Interviewer: A cysteine sits in a loop of our target, a heme-binding protein from Cloacibacillus porcorum, at a site it shares with leucines, isoleucines and charged residues. The binder is an 82-residue minibinder.

The target reads: MAINLEKALQIMTRARLASEKMGVLMSFAIFNDKQDLILFMRMDGSSGESVRLAQLKALTCLKLCENTDNLAYLVNKENGVLRGIRYDNAISLIGGGKLICDNGTIIGAIGVSGGSETQDIEVAAAALVS

The starting binder reads: MVEEIREEFKKLVPEVKEAAKYLKEELKKVKDPYERRVIKKAIENFEEALRLVEKENFTEEDARIFEEDVFIGFMVLEGMRQ

The two are predicted to dock like this:
Amino acid sequence: MAINLEKALQIMTRARLASEKMGVLMSFAIFNDKQDLILFMRMDGSSGESVRLAQLKALTCLKLCENTDNLAYLVNKENGVLRGIRYDNAISLIGGGKLICDNGTIIGAIGVSGGSETQDIEVAAAALVS
Amino acid sequence: MVEEIREEFKKLVPEVKEAAKYLKEELKKVKDPYERRVIKKAIENFEEALRLVEKENFTEEDARIFEEDVFIGFMVLEGMRQ
């Protein structure tokens, strides 16, 4: 089941509030499980790079079926089976991408960019707390 | 012209089948649930690509999906070989 606009708006509202509390200007992208863009939001003054990277983080989650910070961990951990993954801007292993799930089923993904990696991760996590 | 692309993709079918087989065997050895999920997705991508190339009405969209599925699948496989 794919994420719809109403749910995406709820997630985006929480993402914006979290970014505002943190005092950071960000961009946010939500894609459904078929990699269609459902909603994009750019805070005034967030960088142009954040626009591109928010989208790439969300798409990476869907293409590899995992959150971007966890993908980075899996790629870099010792004795991990995925340690050799390489890319040429086709994916992002920078934290701030998170899968959106409903009852264990992936329905979409959110990408957050504009702060530090830690800030992007925290905002993405806060967006998905119900 | 899309049928010419389909015929070129069919030349990859043996390699894609072997890659899917390799990933399925490696999956048996992997315990980490997150690594397993990434590998399972790569297998699903390869299997979708194999179904698409044999579809009766192969479209330009099918070609695009085939290409992405194979690219992502091999990205994961090559990561595991290093």

How firm is the evidence?

Designer: Every structure and outcome is computed, and none is measured. The residues we mutate are the binder's, and the partners they touch are the target's. Each candidate is compared with the baseline, the best design so far.

Interviewer: Take Phe71 to Lys with Met75 to Leu, in the binder's third helix. Phe71 rests on Ala90, and Met75 on Ile85 and Ile91. Harmful or helpful?

Designer: Helpful, by prediction, so this becomes the baseline. Lys71 still touches Ala90, and Leu75 keeps only Ile91. Lysine may suit a partly exposed spot better than an aromatic ring, but the contacts don't explain the gain.

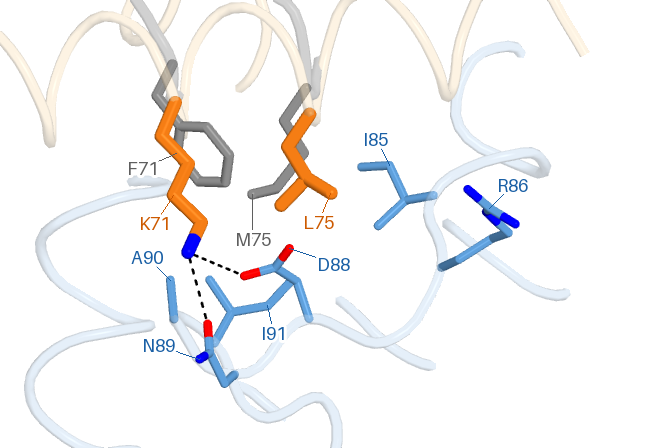
Phe71 to Lys and Met75 to Leu near the target's Ile85, Ala90 and Ile91, with old side chains gray, new ones orange and target residues blue. Dashes in these pictures mark polar contacts in a single prediction; the description keeps to bonds found in a majority of the models.

Interviewer: Tyr34, in the second helix, lies against Leu74, and Met80, in the third, against Leu82. Does Tyr34 to Leu with Met80 to Val improve binding, or is it a liability?

Designer: It's a predicted liability. Leu34 keeps Leu74, while Val80 touches Val81 instead of Leu82. Valine may lack the reach, though either mutation could be responsible.

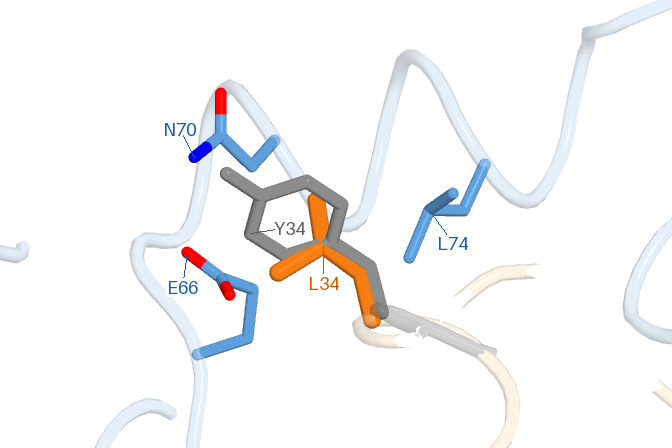
Tyr34 to Leu beside the target's Glu66, Asn70 and Leu74.

Interviewer: Glu35 forms a salt bridge with Lys77, hydrogen-bonds to Val81's backbone and touches Leu82. Asn45 grazes Lys63. Does Glu35 to Ser with Asn45 to Leu make the binder less effective?

Designer: Yes, far less in the model, which finds no reliable placement for it. Serine can't form that salt bridge, and leucine puts a greasy group near a charge, but I can't separate the two effects.

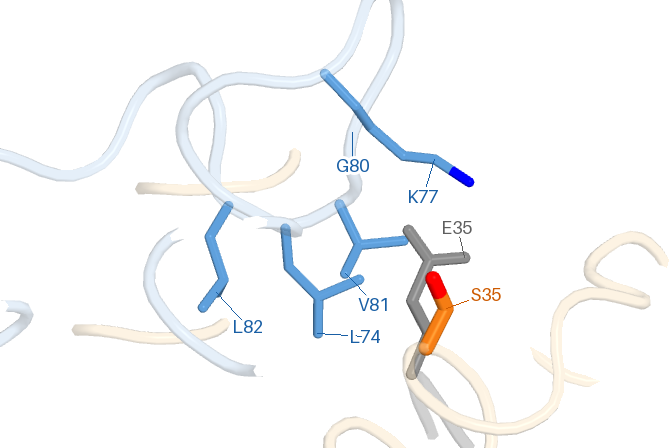
Glu35 to Ser near the target's Lys77, Val81 and Leu82.

Interviewer: Val38 meets Leu82, and Ile72 leans on Lys63. Does Val38 to Gln with Ile72 to Met weaken the interaction?

Designer: Yes, sharply, the prediction says, and the binding position becomes uncertain. A polar amide is probably a poor partner for leucine.

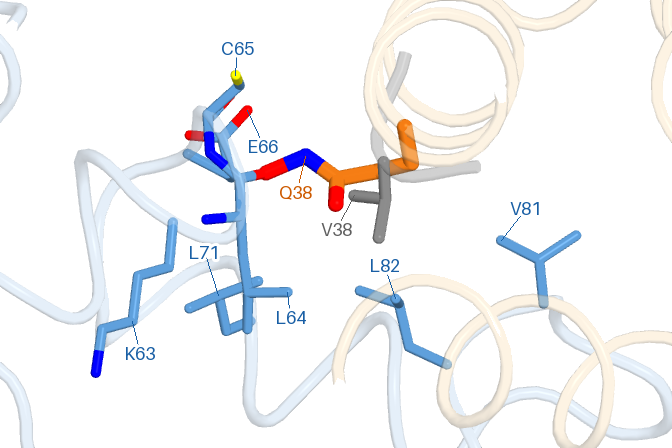
Val38 to Gln near the target's Leu64, Val81 and Leu82.

Interviewer: Consider Glu35 to Gln, Arg37 to Phe, Ile72 to Gln and Leu75 to Met. Glu35 pairs with Lys77, Arg37 with Glu66 and the backbone of Cys65; Ile72 touches Lys63, and Leu75 touches Ile91. Does the set harm or help?

Designer: It's predicted to do great harm, leaving no dependable complex. Giving up two salt bridges at once is one plausible cause.

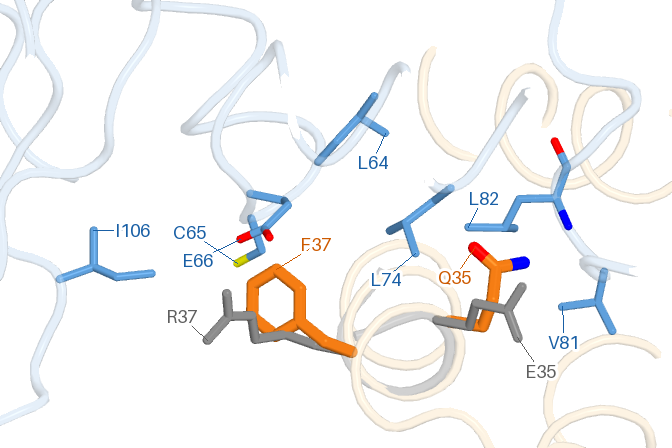
Arg37 to Phe and Glu35 to Gln, laid onto the earlier design's pose, near the target's Cys65, Glu66 and Val81.

Interviewer: What about Met1 to His, Tyr34 to Leu, Glu35 to Ser and Asn45 to Asp? Met1 has no steady partner, Tyr34 touches Leu74, Glu35 holds Lys77, Val81 and Leu82, and Asn45 brushes Lys63. Improvement or liability?

Designer: Predicted binding improves, and all four enter the baseline. Leu34 touches Glu66, Asn70 and Leu74, Ser35 keeps only Val81, His1 stays free, and Asp45 just brushes Lys63. The binder's Val38 gains Leu74, Ile72 gains Leu64, and Lys41 bonds to Lys63's backbone. Meanwhile Val30 loses Val81, Asp32 loses Lys77, and Arg37 loses its bond to Cys65.

Smaller side chains may let the helix settle differently. Leu34 and Ser35 each appear in an earlier losing candidate, so the accompanying mutations matter.

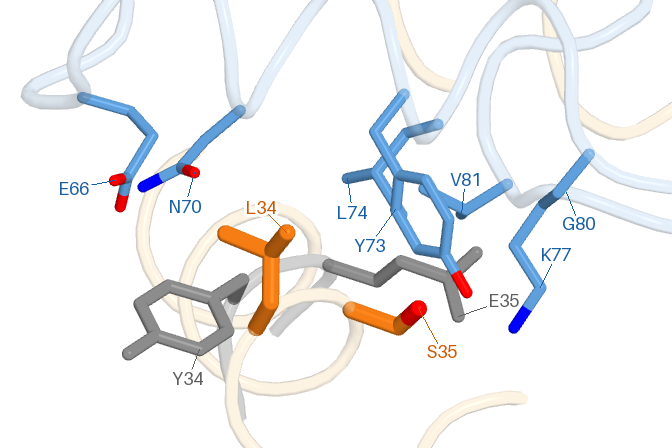
Tyr34 to Leu and Glu35 to Ser near the target's Asn70, Leu74, Lys77 and Val81.

Interviewer: Glu44 has no lasting contact, and Leu75 now only skims Ile85 and Ile91. Is the binder less effective with Glu44 to Ala and Leu75 to Ile?

Designer: No, it's about equally effective in the model, and the baseline stands. Ala44 touches nothing, while Ile75 sits against Ile85, Asp88 and Ile91. Either hydrophobic shape seems acceptable there.

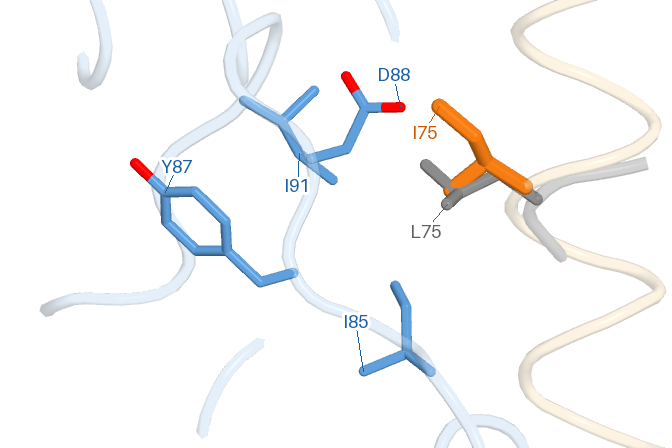
Leu75 to Ile beside the target's Ile85, Asp88 and Ile91.

Interviewer: Now pair Leu75 to Ile with Met80 to Val. Leu75 skims those isoleucines, while Met80 rests on Val81 and makes backbone hydrogen bonds with Val81 and Arg83. Does the interaction weaken?

Designer: Yes, the computed loss is large. Ile75 touches only Ile85, Val80 touches Val81 without those bonds, and the binder's Lys41 loses its backbone bond. Since Ile75 is tolerated in the previous candidate, I suspect valine, whose branched side chain is less comfortable in a helix.

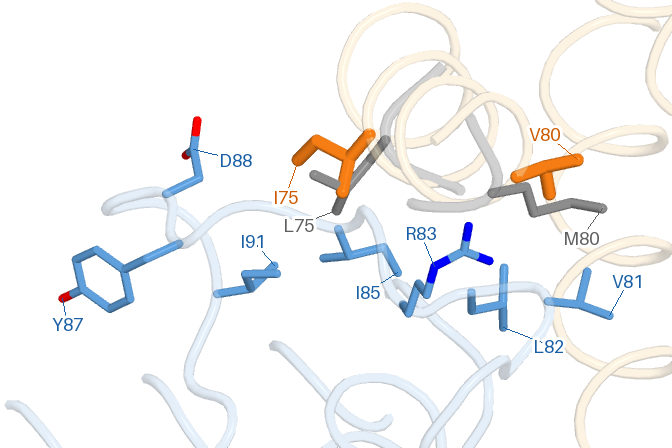
Leu75 to Ile and Met80 to Val near the target's Val81, Arg83 and Ile85.

Interviewer: Arg37 pairs with Glu66, Ile39 grazes Val81, Lys41 holds Lys63's backbone and touches Cys65, and Met80 holds Val81 and Arg83. Are Arg37 to Met, Ile39 to Val, Lys41 to Leu and Met80 to Lys harmful or helpful?

Designer: Very harmful in the prediction, with no clear docking. Methionine and leucine can't replace those polar side-chain bonds, which may explain it.

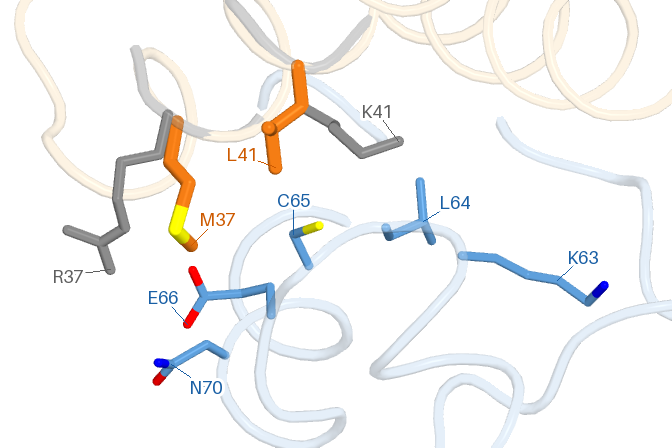
Arg37 to Met and Lys41 to Leu, laid onto the earlier design's pose, near the target's Lys63, Cys65 and Glu66.

Interviewer: Lys41 binds Lys63's backbone, while Glu68 pairs with its charge and hydrogen-bonds to the target's Gln35. Does Lys41 to Met with Glu68 to Phe improve binding or cost it?

Designer: It's expected to cost a great deal, and the model can't place the binder with confidence. Both polar links to Lys63 are removed, the likely reason.

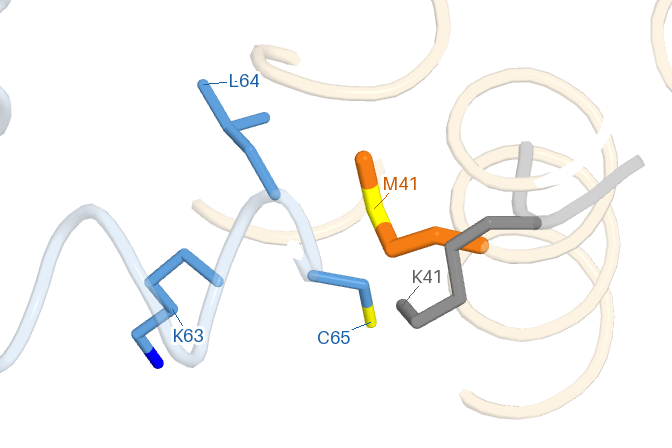
Lys41 to Met beside the target's Lys63, Leu64 and Cys65.

Interviewer: Ser35 touches Val81, and Gly79 bonds backbone to backbone with Arg83 and Gly84. Do Ser35 to Phe and Gly79 to Gln leave a less effective binder?

Designer: Yes, much less by prediction, with no settled arrangement. Both add bulk against the same target loop and may crowd it.

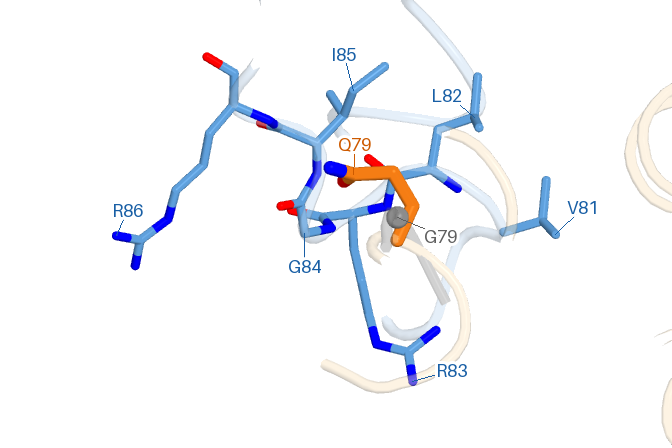
Gly79 to Gln, laid onto the earlier design's pose, near the target's Arg83 and Gly84.

Interviewer: Try Asp32 to Val, Leu34 to Tyr, Ser35 to Ala and Arg81 to Met. Asp32 brushes Leu74, Leu34 touches Glu66, Asn70 and Leu74, Ser35 meets the target's Val81, and the binder's Arg81 grazes Arg83. Is the interaction weaker?

Designer: Yes, far weaker as modelled. Tyr34 adds Tyr73 and Ala35 adds Leu74, while Val32 and Met81 have no steady partners. But the binder's Val38 leaves Leu74, and Lys41 and Glu68 lose their hydrogen bonds. The extra local packing may pull the helices out of position.

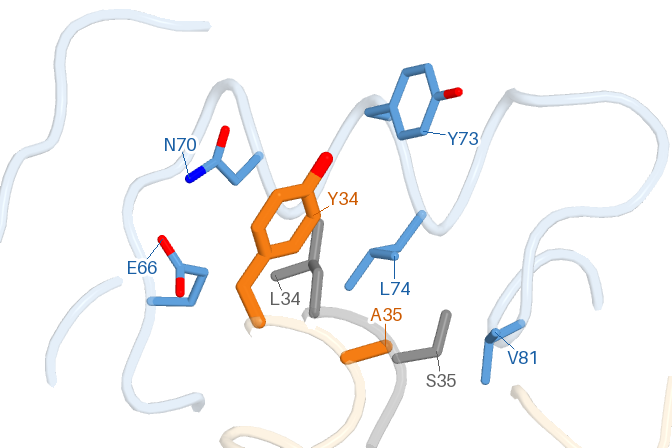
Leu34 to Tyr and Ser35 to Ala near the target's Tyr73, Leu74 and Val81.

Interviewer: The binder's Phe74 has no steady target contact, and Leu75 skims Ile85 and Ile91. Do Phe74 to Lys and Leu75 to Gln hurt or help?

Designer: They hurt badly in the prediction, and no credible complex emerges. Glutamine probably suits those isoleucines poorly, and Phe74 might support the binder's own fold.

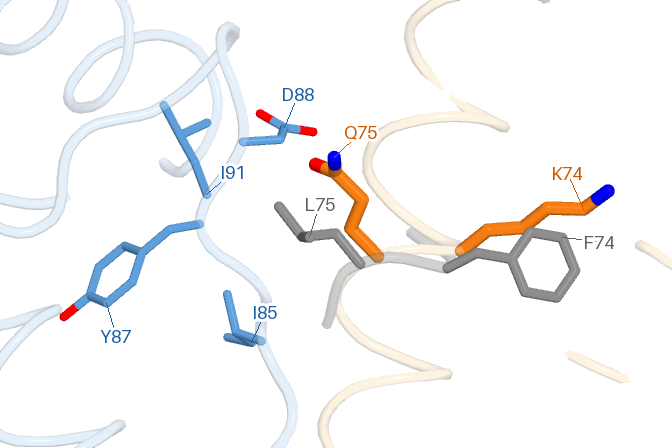
Phe74 to Lys and Leu75 to Gln near the target's Ile85 and Ile91.

Interviewer: Ile39 grazes Val81, and Glu68 holds the target's Gln35 and Lys63. Is Ile39 to Val with Glu68 to Ser an improvement or a liability?

Designer: A liability, the model says. Val39 sits against Val81, but Ser68 loses both partners, presumably because it is short and uncharged.

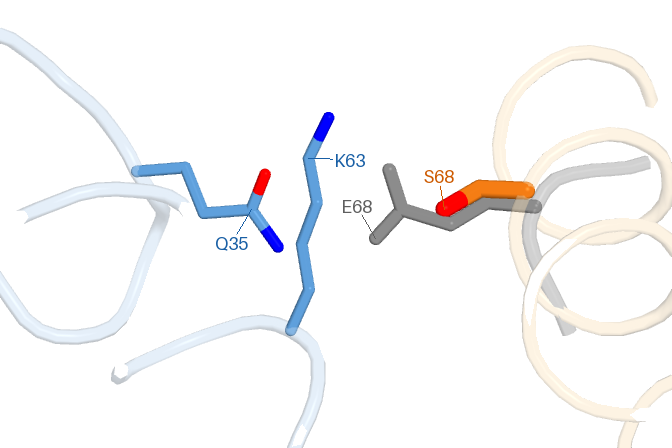
Glu68 to Ser near the target's Gln35 and Lys63.

Interviewer: And Leu75 to Met with Met80 to Val? Leu75 skims Ile85 and Ile91, and Met80 holds Val81 and Arg83. Is that less effective?

Designer: Yes, predicted binding falls. Met75 reaches Ile85, Tyr87 and Ile91, but Val80 keeps only a backbone bond with Val81. The binder's Gly79 loses its bond to Arg83, and Lys41 its bond to Lys63. Valine at 80 is again the suspect, though it never appears alone.

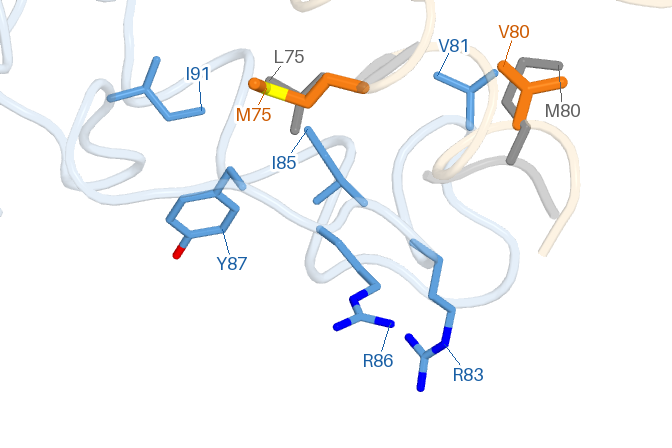
Leu75 to Met and Met80 to Val near the target's Val81, Ile85, Tyr87 and Ile91.

Interviewer: Lys41, Asp45 and Ile72 all meet Lys63, with Lys41 also on Cys65 and Ile72 on Leu64. Gly79 bonds to Arg83 and Gly84. Do Lys41 to Thr, Asp45 to Tyr, Ile72 to Trp and Gly79 to Arg weaken the interaction?

Designer: Yes, severely in the model, and the placement is unreliable. Three larger side chains may not fit, and threonine lacks lysine's reach.

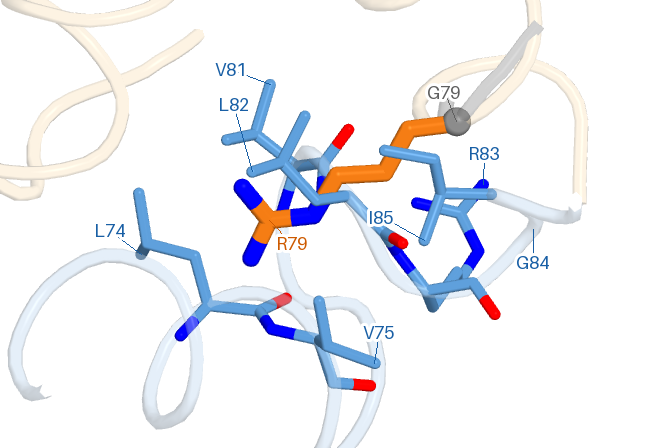
Gly79 to Arg, laid onto the earlier design's pose, near the target's Leu82, Arg83 and Gly84.

Interviewer: Ser35 rests on Val81, and Glu68 links the target's Gln35 and Lys63. Is Ser35 to Ala with Glu68 to Tyr harmful or helpful?

Designer: Strongly harmful by prediction, with no trustworthy pose. Tyrosine can hydrogen-bond, but it likely can't stand in for the charge facing Lys63.

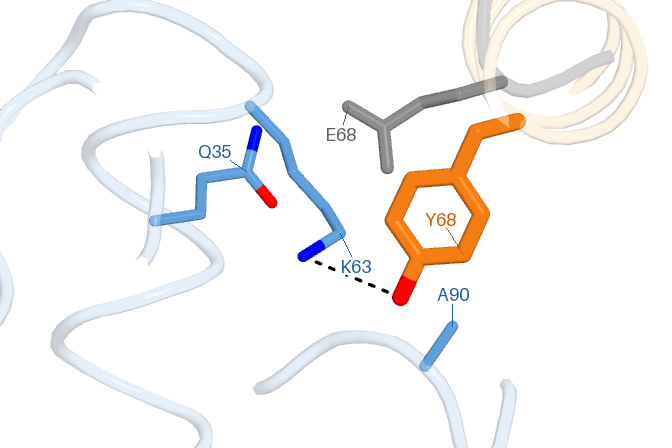
Glu68 to Tyr near the target's Gln35, Lys63 and Ala90.

Interviewer: Combine Glu68 to Tyr with Gly79 to Glu, changing the residue that holds the target's Gln35 and Lys63 and the one bonded to Arg83 and Gly84. Better binding, or a liability?

Designer: A major predicted liability, and the binder finds no definite position. Beyond the missing salt bridge, a side chain at 79 may obstruct the close approach of the backbones.

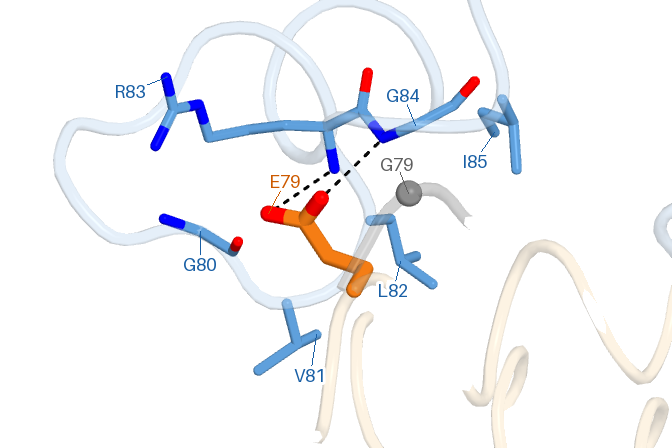
Gly79 to Glu beside the target's Arg83, Gly84 and Ile85.

Interviewer: Glu7, in the first helix, and Asp69, in the third, have no steady target contacts. Do Glu7 to Lys and Asp69 to Arg make the binder less effective?

Designer: No, more effective in the prediction, and both join the baseline. Neither new residue holds the target, so contacts don't explain it. The reversals make the binder less negative, which might affect its fold or longer-range attraction.

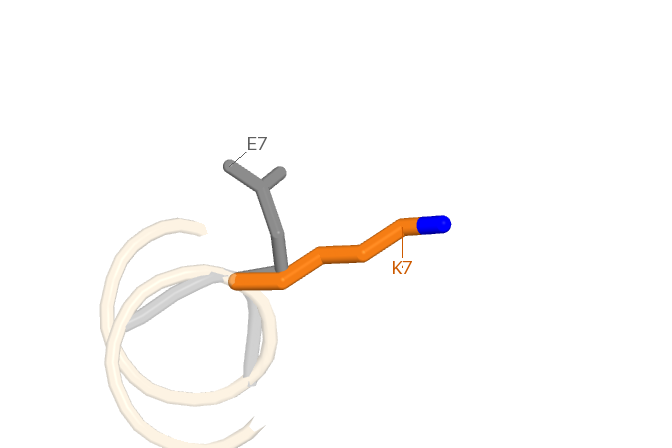
Glu7 to Lys, with no target residue close enough to be drawn.

Interviewer: Which design is best overall?

Designer: That one, predicted to be far better than the start, with a confidently modelled interface. It carries His1, Lys7, Leu34, Ser35, Asp45, Arg69, Lys71 and Leu75.

Its sequence is: HVEEIRKEFKKLVPEVKEAAKYLKEELKKVKDPLSRRVIKKAIEDFEEALRLVEKENFTEEDARIFEERVKIGFLVLEGMRQ

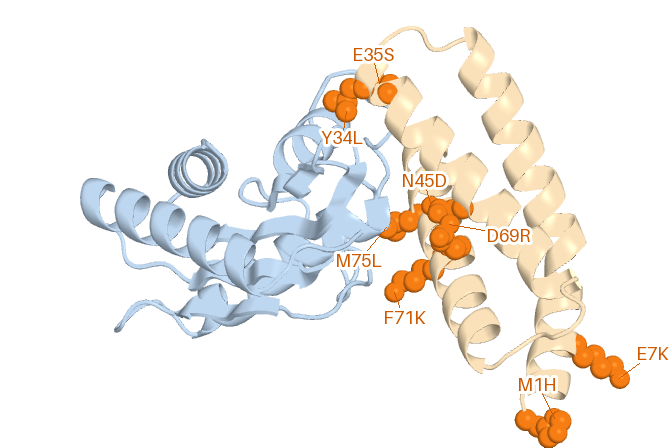
The whole final complex, target pale blue and binder pale orange, with side chains that differ from the start as orange spheres.

Interviewer: So what does this target want from a binder?

Designer: Every candidate combines mutations, so advice on single positions is inference. The predictions favor moderate hydrophobic side chains: the binder's Leu34 and Val38 on the target's Leu74, Val38 and Val76 on Leu82, Ile72 on Leu64, and leucine or isoleucine at 75 on Ile85.

They also favor matched charges and hydrogen bonds: the binder's Arg37 with Glu66, Lys41 with Lys63's backbone, Glu68 with Lys63 and Gln35, and Lys71, which in the final model pairs with Asp88. Along the target loop from Val81 to Gly84, they prefer a small serine at binder position 35, glycine at 79 and methionine at 80.

They argue against removing the charges at 37, 41 or 68, putting glutamine at 38, 72 or 75, enlarging Gly79, or placing valine at 80. Extra packing at one spot is no predicted gain when hydrogen bonds elsewhere give way.